Engineer: The antibody sits on a surface formed by the target's free front end, the helix that follows it, and the edge of a nearby sheet. The target is a bacterial cyclic nucleotide-binding domain-containing protein, and the binder is an antibody Fv. Here are the two starting points.

Target sequence: MNRAQHQLMQIVQKIPVFDGLSLEQAERVIKTSRFKMYEAGGTVYEIGEASEEMLVLIKGKLSVLSATGQLLGEVAPGMSTGEMGLFTGHVRSATIVALEECAGLILTRSLLREIMNSDREMKAIILENAVRQLSDRLADANTRLDALIRAQQEADVVEEEAVDELEAEEDDAGSDEQEEESVPIEDDGEMPEAEDPV

Starting antibody, heavy then light chain: VH: EVQLVQSGPEVKKPGASIKVSCRASGYTSNKYMITWVRQAPGQGLEWMGWIILAIGHSNSAQKFQGRVTMTTDTSTSTAYMEVRSLRSDDTAVYYCAREGLVDSSDDNREYWGQGTLVTVSS VL: DIVMTQSPLSLPVTLGQPASISCRSSRGLVDSDGYIFLNWFQQRPGQSPRRLIHNASNRDSGVPDRFSGSGSRTDFTLKISRVEAEDVGVYYCMQSLQNPSTFGQGTKVEIK

Modelled complex:
């Protein structure tokens, strides 16, 4: 096995849902996966579609777009997208577009289930990681919600003070509240080095 | 059982190009890598490069950059290697080898083509 | 480029006796997780090469157990426990760590 092949296995091990798999277990994920290529500008996943597969990006770059077309983030080689929808059953929360020619590993819901049913240790690792990821996202969402509530309470106090002053003149001075947008990027895996071209 | 069959021997003049083919028969998937190796008469093995068929990703030795192109045709399960601007020191037997993308004790066997003699002479 | 140096370059052997081939790389071939990017190949007379060993010590499928590989970092050895007539040929070590991958010069094994 050359270094590029070896790095592919290491990238699978670094995907959060696969964190803690052995090299042999990572090989099994790769053997079960399909490879797929995308042209620049091609749509990989569309918002609102059923979540039936995940993608591990090997080559290229993906953009993550909101329902209104705003850039939410990017997916680089060694990262994955779409894995949480396989566990939750929720539809795609963003549109994923190839910014350049891309190649990746595709793992469908049925193949992931087949892997997990064939190896109880892998199933335990994968499900435990999925629960950990969901728990972490919930904790982050609660923290952001709490910060938003405090910022709104502070803005209300400032606005009450400003209204008392503005009864003699005009103007507003609300506090600035940052809107939080969820980024549906699944994780930050290390990028695979398919090879050193030089 | 997988078999790799390469194109037949060729005689070329300096400055010409050669395109060596490597066709896989039997069970075929796109989850494998093709490696190209050459051997000058009476000499050892020299690695030229590899291509991963599934993603069309290739790598070649620096000494061949600009003159070597590796491609695939998945519909015919054939890999190609083109060497341009041939020189007399490119005279060699050119081998293709196929292996799976990952190590495996049971599922990943390495297969070699029979070799293609390319003779470059004026 | 990583230089691979084999010793000996010519190895006359007696049938049924052991044989040993050394390979040295100009730099370490071990990854941080312990994987070793060293391979051994056999080329019988008039035939295509065949990989015998990967990861320094792992026999490829279908390779007889009389072949074994060992070594660490930069120093590697291929052993044939009992040489058979079909083992005649040239043996190469190869590193797959860096582009370009490189072979040793080859060791020609012949029956005395």
């Amino acid at each position: 096995m050359n270094r590029a092949q070896h790095q592919l296995m290491q990238i699978v091990q670094k995907i959060p849902v696969f964190d803690g798999l052995s090299l042999e277990q990572a090989e099994r994920v790769i053997k079960t996966s399909r490879f797929k290529m995308y042209e620049a500008g091609g749509t990989v996943y569309e918002i609102g579609e059923a979540s039936e597969e995940m993608l591990v990006l090997i080559k290229g770059k993906l953009s993550v777009l909101s329902a209104t077309g705003q850039l939410l983030g990017e997916v680089a080689p060694g990262m994955s997208t779409g894995e949480m929808g396989l566990f939750t059953g929720h539809v795609r929360s963003a549109t994923i577009v190839a910014l350049e020619e891309c190649a990746g590993l595709i793992l469908t819901r049925s193949l992931l289930r087949e892997i997990m049913n064939s190896d109880r240790e892998m199933k335990a690792i994968i499900l435990e990681n999925a629960v950990r990821q969901l728990s972490d996202r919930l904790a982050d969402a609660n923290t952001r919600l709490d910060a938003l509530i405090r910022a709104q309470q502070e803005a209300d106090v400032v606005e009450e003070e400003a209204v008392d002053e503005l009864e003699a003149e005009e103007d507003d001075a609300g506090s600035d509240e940052q809107e939080e947008e969820s980024v549906p990027i699944e994780d930050d895996g290390e990028m695979p080095e398919a090879e050193d071209p030089v | 059982e997988v078999q790799l069959v390469q194109s037949g021997p060729e005689v070329k003049k300096p400055g010409a190009s050669i395109k060596v083919s490597c066709r896989a028969s039997g069970y075929t998937s796109n989850k494998y890598m093709i490696t190209w190796v050459r051997q000058a008469p009476g000499q050892g093995l020299e690695w030229m490069g590899w291509i991963i068929l599934a993603i069309g990703h290739s790598n070649s030795a620096q000494k061949f950059q600009g003159r070597v192109t590796m491609t695939t045709d998945t519909s015919t399960s054939t890999a190609y290697m083109e060497v341009r601007s041939l020189r007399s020191d490119d005279t060699a037997v050119y081998y293709c080898a196929r292996e799976g993308l990952v190590d495996s004790s049971d599922d990943n066997r390495e297969y070699w083509g029979q070799g293609t003699l390319v003779t470059v002479s004026s | 480029d990583i230089v691979m140096t084999q010793s000996p370059l010519s190895l006359p052997v007696t049938l049924g006796q052991p044989a040993s081939i050394s390979c040295r790389s100009s730099r370490g071939l071990v990854d941080s997780d312990g994987y070793i990017f060293l391979n051994w190949f056999q080329q019988r007379p008039g035939q295509s090469p065949r990989r015998l060993i990967h990861n320094a010590s792992n026999r490829d499928s279908g390779v007889p157990d009389r072949f074994s590989g060992s070594g660490s970092r930069t120093d590697f050895t291929l052993k044939i426990s009992r040489v058979e007539a079909e083992d005649v040929g040239v043996y190469y070590c190869m590193q797959s760590l860096q582009n370009p991958s490189t072979f040793g010069q080859g060791t020609k094994v012949e029956i005395k």

What does that surface offer a binder?

Analyst: Two kinds of chemistry. F35, I58 and A103 make a greasy patch, while R3, Q5, H6 and Q10 line a polar helix beside the chain's first residues, M1 and N2. In the starting model, the heavy chain covers the greasy patch and part of the helix, and the light chain covers M1 and the helix's polar side. I write binder residues with H: or L:, and residues without a prefix belong to the target. Numbers simply count along each chain. All structures and binding changes here are computed predictions, not measurements.

Engineer: Start with H:I55→V, in the second heavy-chain loop. H:I55 packs against F35 and A103. If this were the only difference from the current lead, would predicted binding remain the same?

Analyst: No, it would decrease, according to the prediction. The model doesn't place the valine reliably, so its contacts can't be read. Valine is one carbon smaller than isoleucine, so it may fill the greasy patch less well. The lead is unchanged.

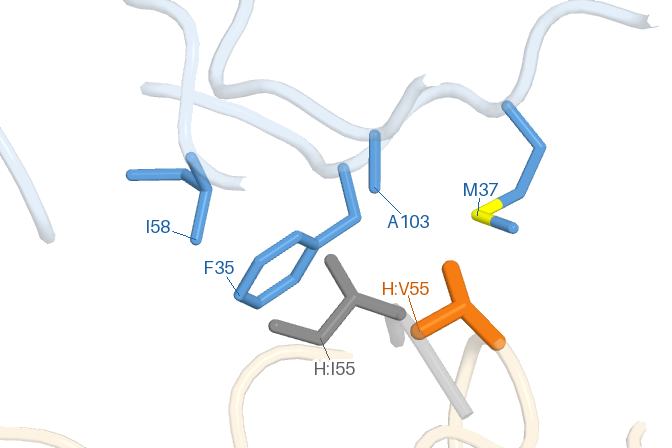
Close-up of H:I55→V near F35, M37, I58 and A103, with the old side chain gray, the new one orange and the target's residues blue. Throughout, dashed lines are the polar contacts of just the one model drawn; the description keeps to bonds found in a majority of the models.

Engineer: Evaluate how H:S58→G affects the binder compared with the current lead. The serine, in the same loop, only grazes E195.

Analyst: The variant probably matches the lead, so the lead stays as it is. Glycine has no lasting contact with the target. Elsewhere, H:M33 gains packing on A4 and H:D103 loses its packing on M1. The likely reason for so little change is that the serine contributed little to begin with.

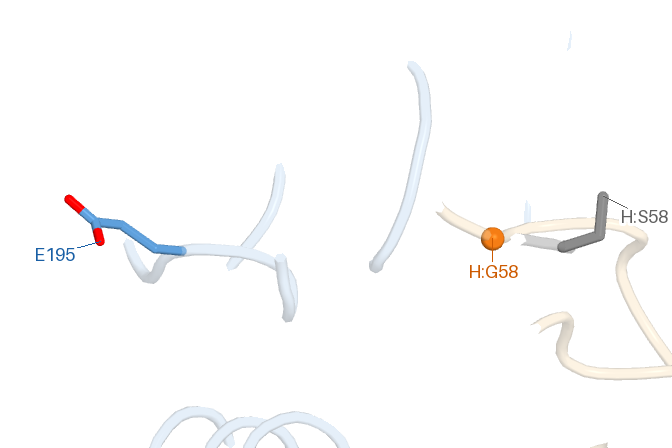
Close-up of H:S58→G beside the target's E195.

Engineer: On the light chain, L:D31 sits in the first loop and hydrogen-bonds to H6 and Q10. Is L:D31→N likely to hurt the interaction with the target?

Analyst: Yes, the model suggests it likely hurts it. Asparagine keeps a hydrogen bond to H6 and packs on it, but the bond to Q10 is gone. H:I55 picks up packing on M37, which evidently doesn't compensate. Asparagine is about the same size as aspartate but has no negative charge, and that charge probably suits a surface with R3 and H6 close by. The aspartate stays.

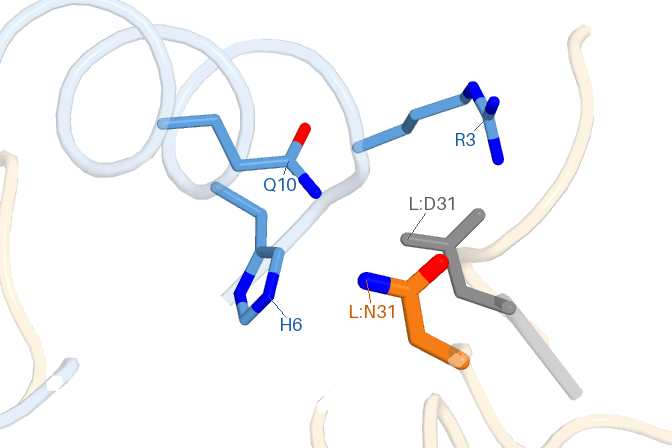
Close-up of L:D31→N with the target's R3, H6 and Q10.

Engineer: H:L101 is in the third heavy-chain loop. Its backbone hydrogen-bonds to Q5 and its side chain packs on F35. Is H:L101→Q expected to increase affinity for the target?

Analyst: No; a large decrease is expected. The glutamine has no dependable modelled position. A plausible reason is that a polar amide is a poor partner for F35, where leucine offers a greasy side chain. The lead keeps its leucine.

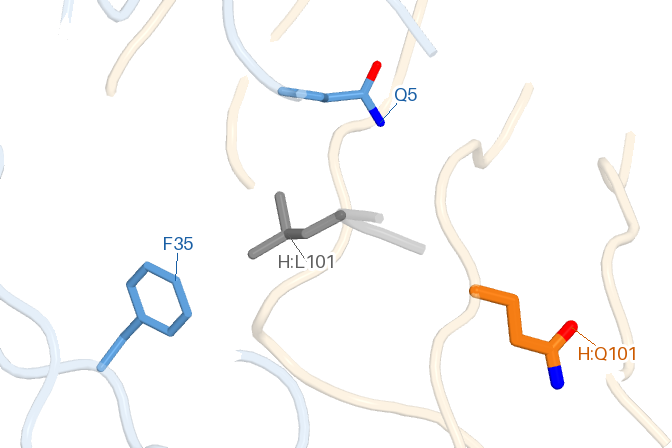
Close-up of H:L101→Q, with the variant laid onto the earlier design's pose, near Q5 and F35.

Engineer: Claim: the L:N39→A variant is a better predicted binder than the current lead. Agree or disagree? The asparagine ends the first light-chain loop and makes only slight contact with M1.

Analyst: Disagree; it is predicted to bind worse. The alanine's own placement is uncertain, and so slight a contact doesn't explain the loss. Asparagine may matter for the loop's shape rather than for touching the target, but the model's contacts can't confirm that. It remains in the lead.

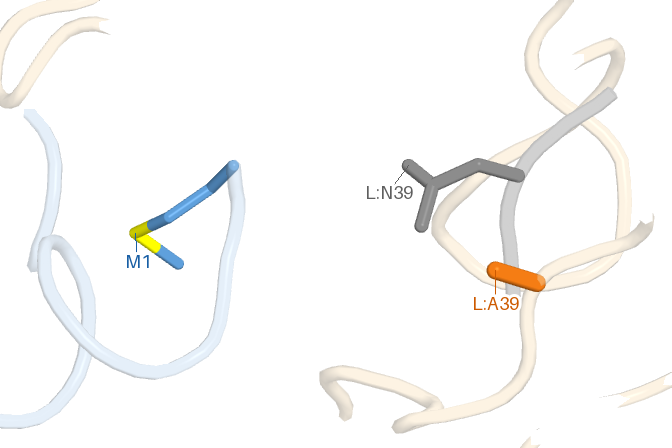
Close-up of L:N39→A beside the target's M1.

Engineer: H:K31, in the first heavy-chain loop, hydrogen-bonds to the backbone of K31 and S33 and packs on F35. If H:K31→D were the only difference from the current lead, would predicted binding remain the same?

Analyst: No, it would decrease in the model. The aspartate finds new partners, hydrogen-bonding to the backbone of R34 and F35 and packing on R34. H:I52 gains packing on F35, H:I55 on M37 and L:D33 on H6, while H:V102 loses K31. With so many gains, the contacts don't fully explain the drop. One possibility is that the shorter aspartate can't replace lysine's long reach across F35. The lysine is kept.

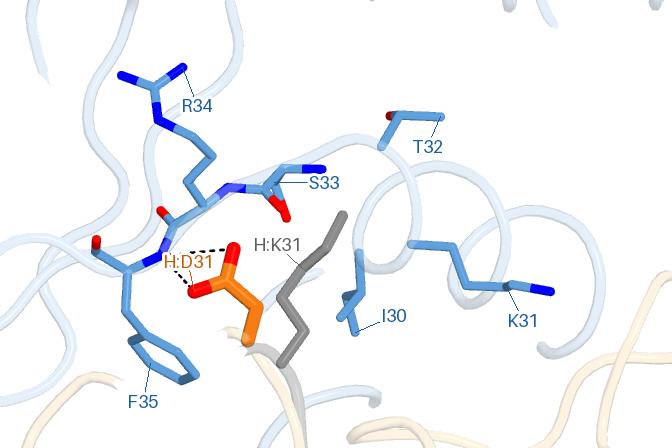
Close-up of H:K31→D with the target's stretch from I30 to F35.

Engineer: L:D33 is two residues along from L:D31 and also hydrogen-bonds to H6 and Q10. Evaluate how L:D33→W affects the binder compared with the current lead.

Analyst: It probably underperforms the lead by a wide margin. The model gives the tryptophan no trustworthy position. The change swaps a small, negatively charged side chain for a large, mostly greasy one, so both the lost charge and the added bulk could be to blame. The lead is unchanged.

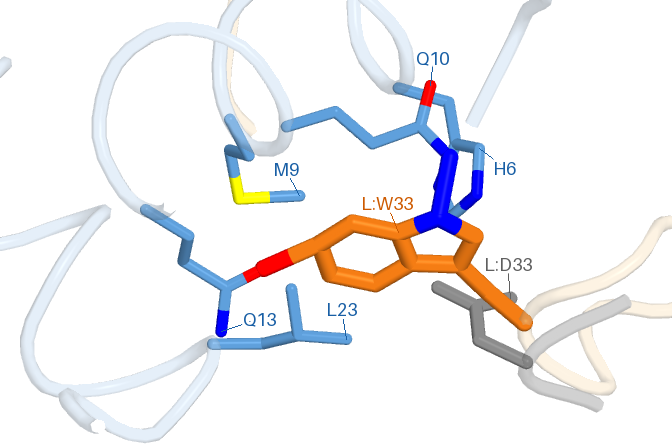
Close-up of L:D33→W with the target's H6, M9, Q10, Q13 and L23.

Engineer: Serine removes the bulk problem. Is L:D33→S likely to hurt the interaction, given the same starting hydrogen bonds to H6 and Q10?

Analyst: Yes, it likely hurts it, and badly. The serine isn't confidently placed either. It is small and polar, so bulk can't be the whole story at this position. Like tryptophan, it lacks aspartate's negative charge, which is the simpler inference. The aspartate stays.

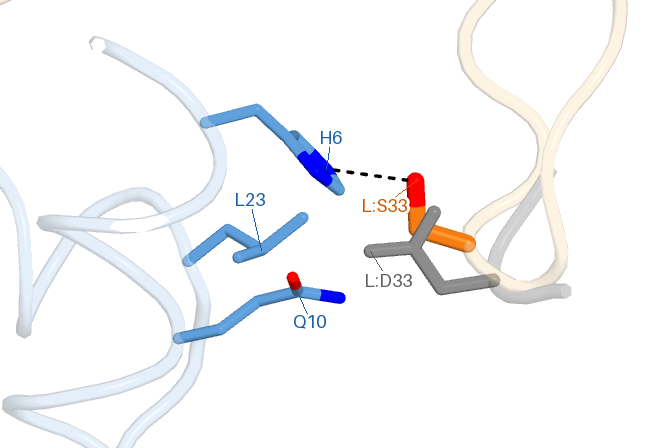
Close-up of L:D33→S with the target's H6, Q10 and L23.

Engineer: Back at L:D31, with its hydrogen bonds to H6 and Q10: is L:D31→G expected to increase the binder's affinity for the target?

Analyst: No; a decrease is expected. Glycine makes no stable contact with the target, and the whole modelled pose shifts. H:M33 and H:E99 gain packing on A4, and H:W50 trades A4 for Q7. H:K31 loses its bond to the backbone of K31, and H:V102 loses E27. Glycine has no side chain to supply either charge or hydrogen bonds, which fits the result with asparagine. The lead holds.

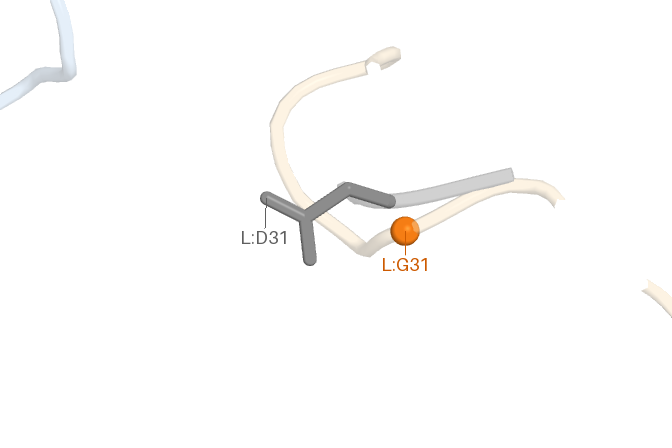
Close-up of L:D31→G, with the old binder laid onto the new pose; no target residue lies close enough to be drawn.

Engineer: Claim: the H:H57→R variant is a better predicted binder than the current lead. Agree or disagree? The histidine, in the second heavy-chain loop, lightly brushes K59, A194 and E195.

Analyst: Agree, it is predicted to bind better. The arginine makes only light contact with A4 and Q7. Nearby, the backbone of H:G56 gains a hydrogen bond to K59, while H:I55 loses its packing on A103. These modest shifts don't clearly explain the gain, though arginine's longer, charged side chain may suit the polar rim. H:R57 joins the current lead, and later changes are made on top of it.

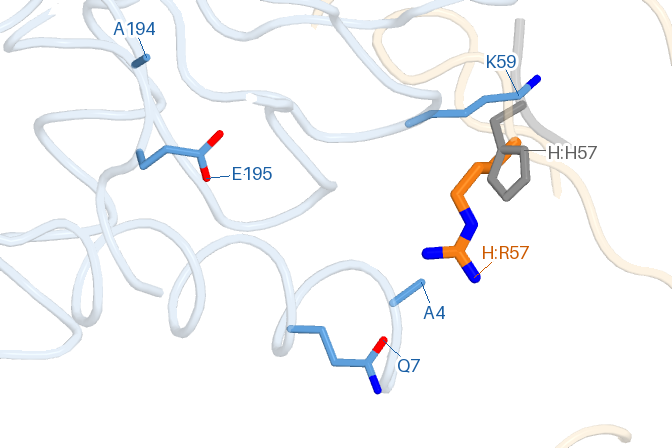
Close-up of H:H57→R with the target's A4, Q7, K59, A194 and E195.

Engineer: With H:R57 in place, take L:F37→W. The phenylalanine, in the first light-chain loop, packs on N2, R3 and H6. If that were the only difference from the current lead, would predicted binding remain the same?

Analyst: No, it would decrease sharply in the model, and the tryptophan has no clear resting place. Both side chains are aromatic, so an aromatic ring alone isn't enough. Tryptophan is larger, and the likely inference is that the space beside the target's first residues doesn't accommodate it. The phenylalanine is retained.

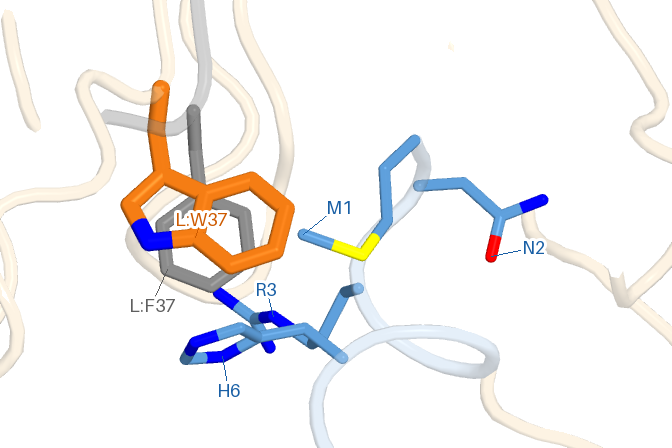
Close-up of L:F37→W with the target's M1, N2, R3 and H6.

Engineer: Evaluate how H:K31→L affects the binder compared with the current lead. The lysine still hydrogen-bonds to the backbone of K31 and S33 and packs on F35.

Analyst: It probably underperforms the lead by a large margin. Leucine keeps the packing on F35 but can't make the side-chain hydrogen bonds, which is the likely cost. The pose also moves: H:L101 trades F35 for Q5, H:I55 loses I58, and H:G56 loses its bond to K59. H:V102 reaches L105 and H:N108 hydrogen-bonds to K31, without rescuing the prediction. Lysine remains in the lead.

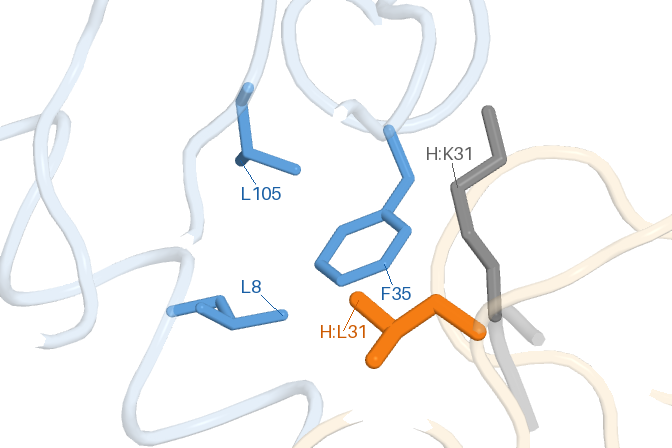
Close-up of H:K31→L, with the old binder laid onto the new pose, near L8, F35 and L105.

Engineer: In this lead, H:I55 packs on F35 and I58. Is H:I55→K likely to hurt the interaction with the target?

Analyst: Yes, it likely hurts it severely. The lysine can't be placed with confidence. A positive charge is costly to bury against greasy side chains, which probably makes this a harsher change than the earlier valine. The isoleucine stays.

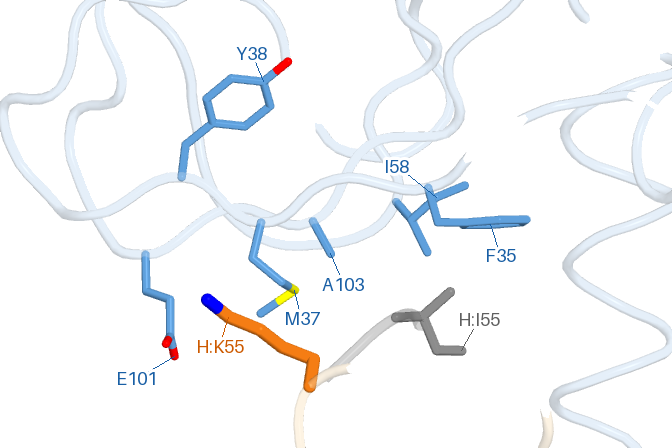
Close-up of H:I55→K, with the variant laid onto the earlier design's pose, near F35, M37, Y38, I58, E101 and A103.

Engineer: H:M33, in the first heavy-chain loop, packs on Q5. Is H:M33→H expected to increase affinity for the target?

Analyst: No; a large decrease is expected. No firm position emerges for the histidine. Methionine is flexible and greasy, whereas histidine is a stiffer, more polar ring, so it may settle less well against the helix. The lead keeps its methionine.

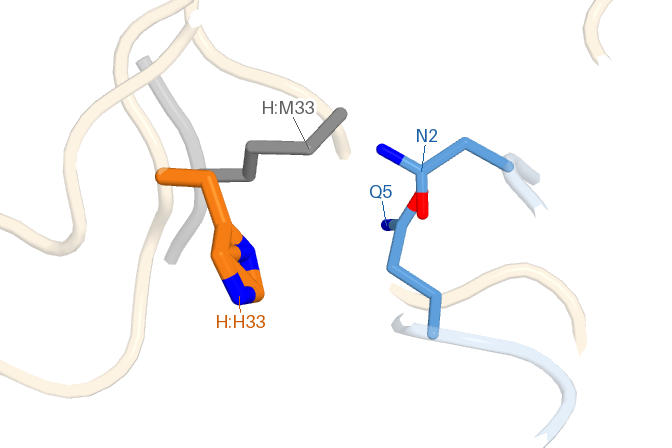
Close-up of H:M33→H, with the variant laid onto the earlier design's pose, near N2 and Q5.

Engineer: Claim: the H:W50→I variant is a better predicted binder than the current lead. Agree or disagree? The tryptophan opens the second heavy-chain loop and packs on A4.

Analyst: Disagree; it is predicted to bind much worse. The isoleucine's location is unclear in the model. It is greasy too, but much smaller than tryptophan, so the likely loss is the broad surface laid against A4. The tryptophan stays.

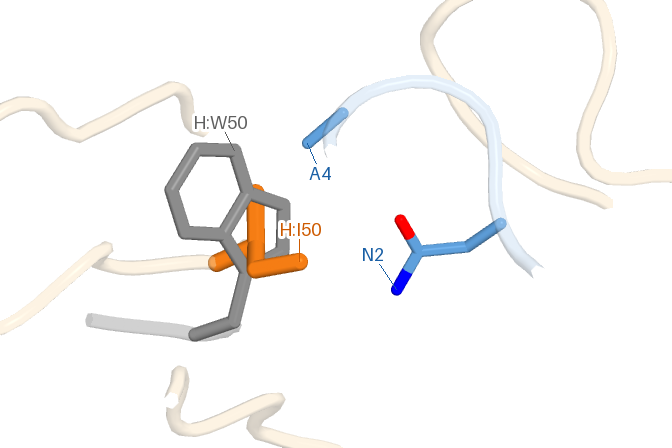
Close-up of H:W50→I with the target's N2 and A4.

Engineer: Asparagine is the closest match to aspartate in size. L:D33 still hydrogen-bonds to H6 and Q10, so if L:D33→N were the only difference from the current lead, would predicted binding remain the same?

Analyst: No, it would decrease by a large amount, as modelled. The asparagine also lacks a reliable position. Because it nearly matches aspartate in size and stays polar, this variant points most directly to the negative charge as what matters. That reading also fits serine and tryptophan. The aspartate is kept.

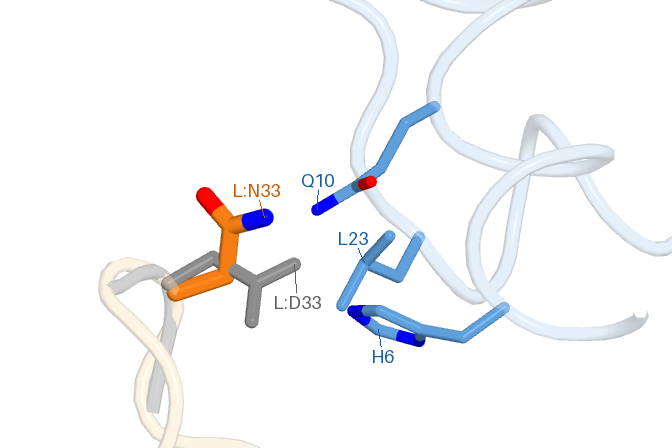
Close-up of L:D33→N, with the variant laid onto the earlier design's pose, near H6, Q10 and L23.

Engineer: L:Y35, in the first light-chain loop, hydrogen-bonds to the backbone of M1 and packs on M1 and H6. Evaluate how L:Y35→I affects the binder compared with the current lead.

Analyst: It probably outperforms the lead. Isoleucine keeps the packing on M1 and H6 but gives up the hydrogen bond. On the heavy chain, H:M33 moves from Q5 to A4, H:I52 gains F35 and H:I55 gains A103, while the backbone bonds from H:G56 to K59 and H:G100 to Q5 disappear. The exchange is mixed, so the cause is uncertain; a compact, greasy side chain may simply suit M1 better. L:I35 joins H:R57 in the lead.

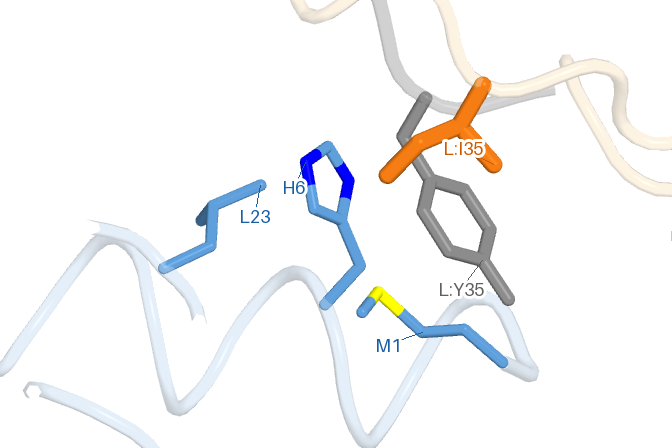
Close-up of L:Y35→I with the target's M1, H6 and L23.

Engineer: Which design comes out best overall, and how does it compare with the start?

Analyst: The one carrying both H:H57→R and L:Y35→I. It is predicted to bind far better than the starting antibody, and its modelled interface is held with moderate confidence.

Best design, heavy then light chain: VH: EVQLVQSGPEVKKPGASIKVSCRASGYTSNKYMITWVRQAPGQGLEWMGWIILAIGRSNSAQKFQGRVTMTTDTSTSTAYMEVRSLRSDDTAVYYCAREGLVDSSDDNREYWGQGTLVTVSS VL: DIVMTQSPLSLPVTLGQPASISCRSSRGLVDSDGIIFLNWFQQRPGQSPRRLIHNASNRDSGVPDRFSGSGSRTDFTLKISRVEAEDVGVYYCMQSLQNPSTFGQGTKVEIK

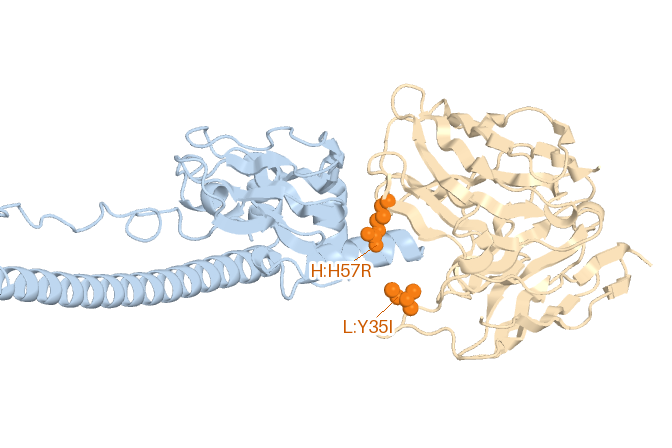
The whole final complex, with the target pale blue, the binder pale orange and the side chains that differ from the start shown as orange spheres.

Engineer: So what does this target want from a binder?

Analyst: On the greasy patch, the predictions favor isoleucine at H:55, facing F35, I58 and A103; trimming it costs something and charging it costs far more. They favor leucine at H:101 over a polar side chain, and lysine at H:31, which combines packing on F35 with hydrogen bonds to the target's backbone. Neither a negative nor a purely greasy replacement does as well there.

Over the start of the helix, they favor a broad tryptophan at H:50 and methionine at H:33, each judged from a single swap.

On the light chain, negative charge matters most. Aspartate is favored at L:33, where three different uncharged replacements all do far worse, and at L:31, where it forms a salt bridge with R3 in the final model. Phenylalanine suits L:37 better than the bulkier tryptophan.

Engineer: And the two changes that were carried forward?

Analyst: Each was predicted to help when added, but the reasons are less secure. In the final model, H:R57 hydrogen-bonds to Q7 and packs on I58, while L:I35 rests on M1 and H6. That supports a long, charged side chain at the rim and a compact, greasy one beside M1. Positions with little contact aren't all free to change: H:S58 tolerates glycine, yet L:N39 doesn't tolerate alanine. What the predictions say to avoid is charge or polarity against F35, loss of the light-chain aspartates, and extra bulk near the target's first residues.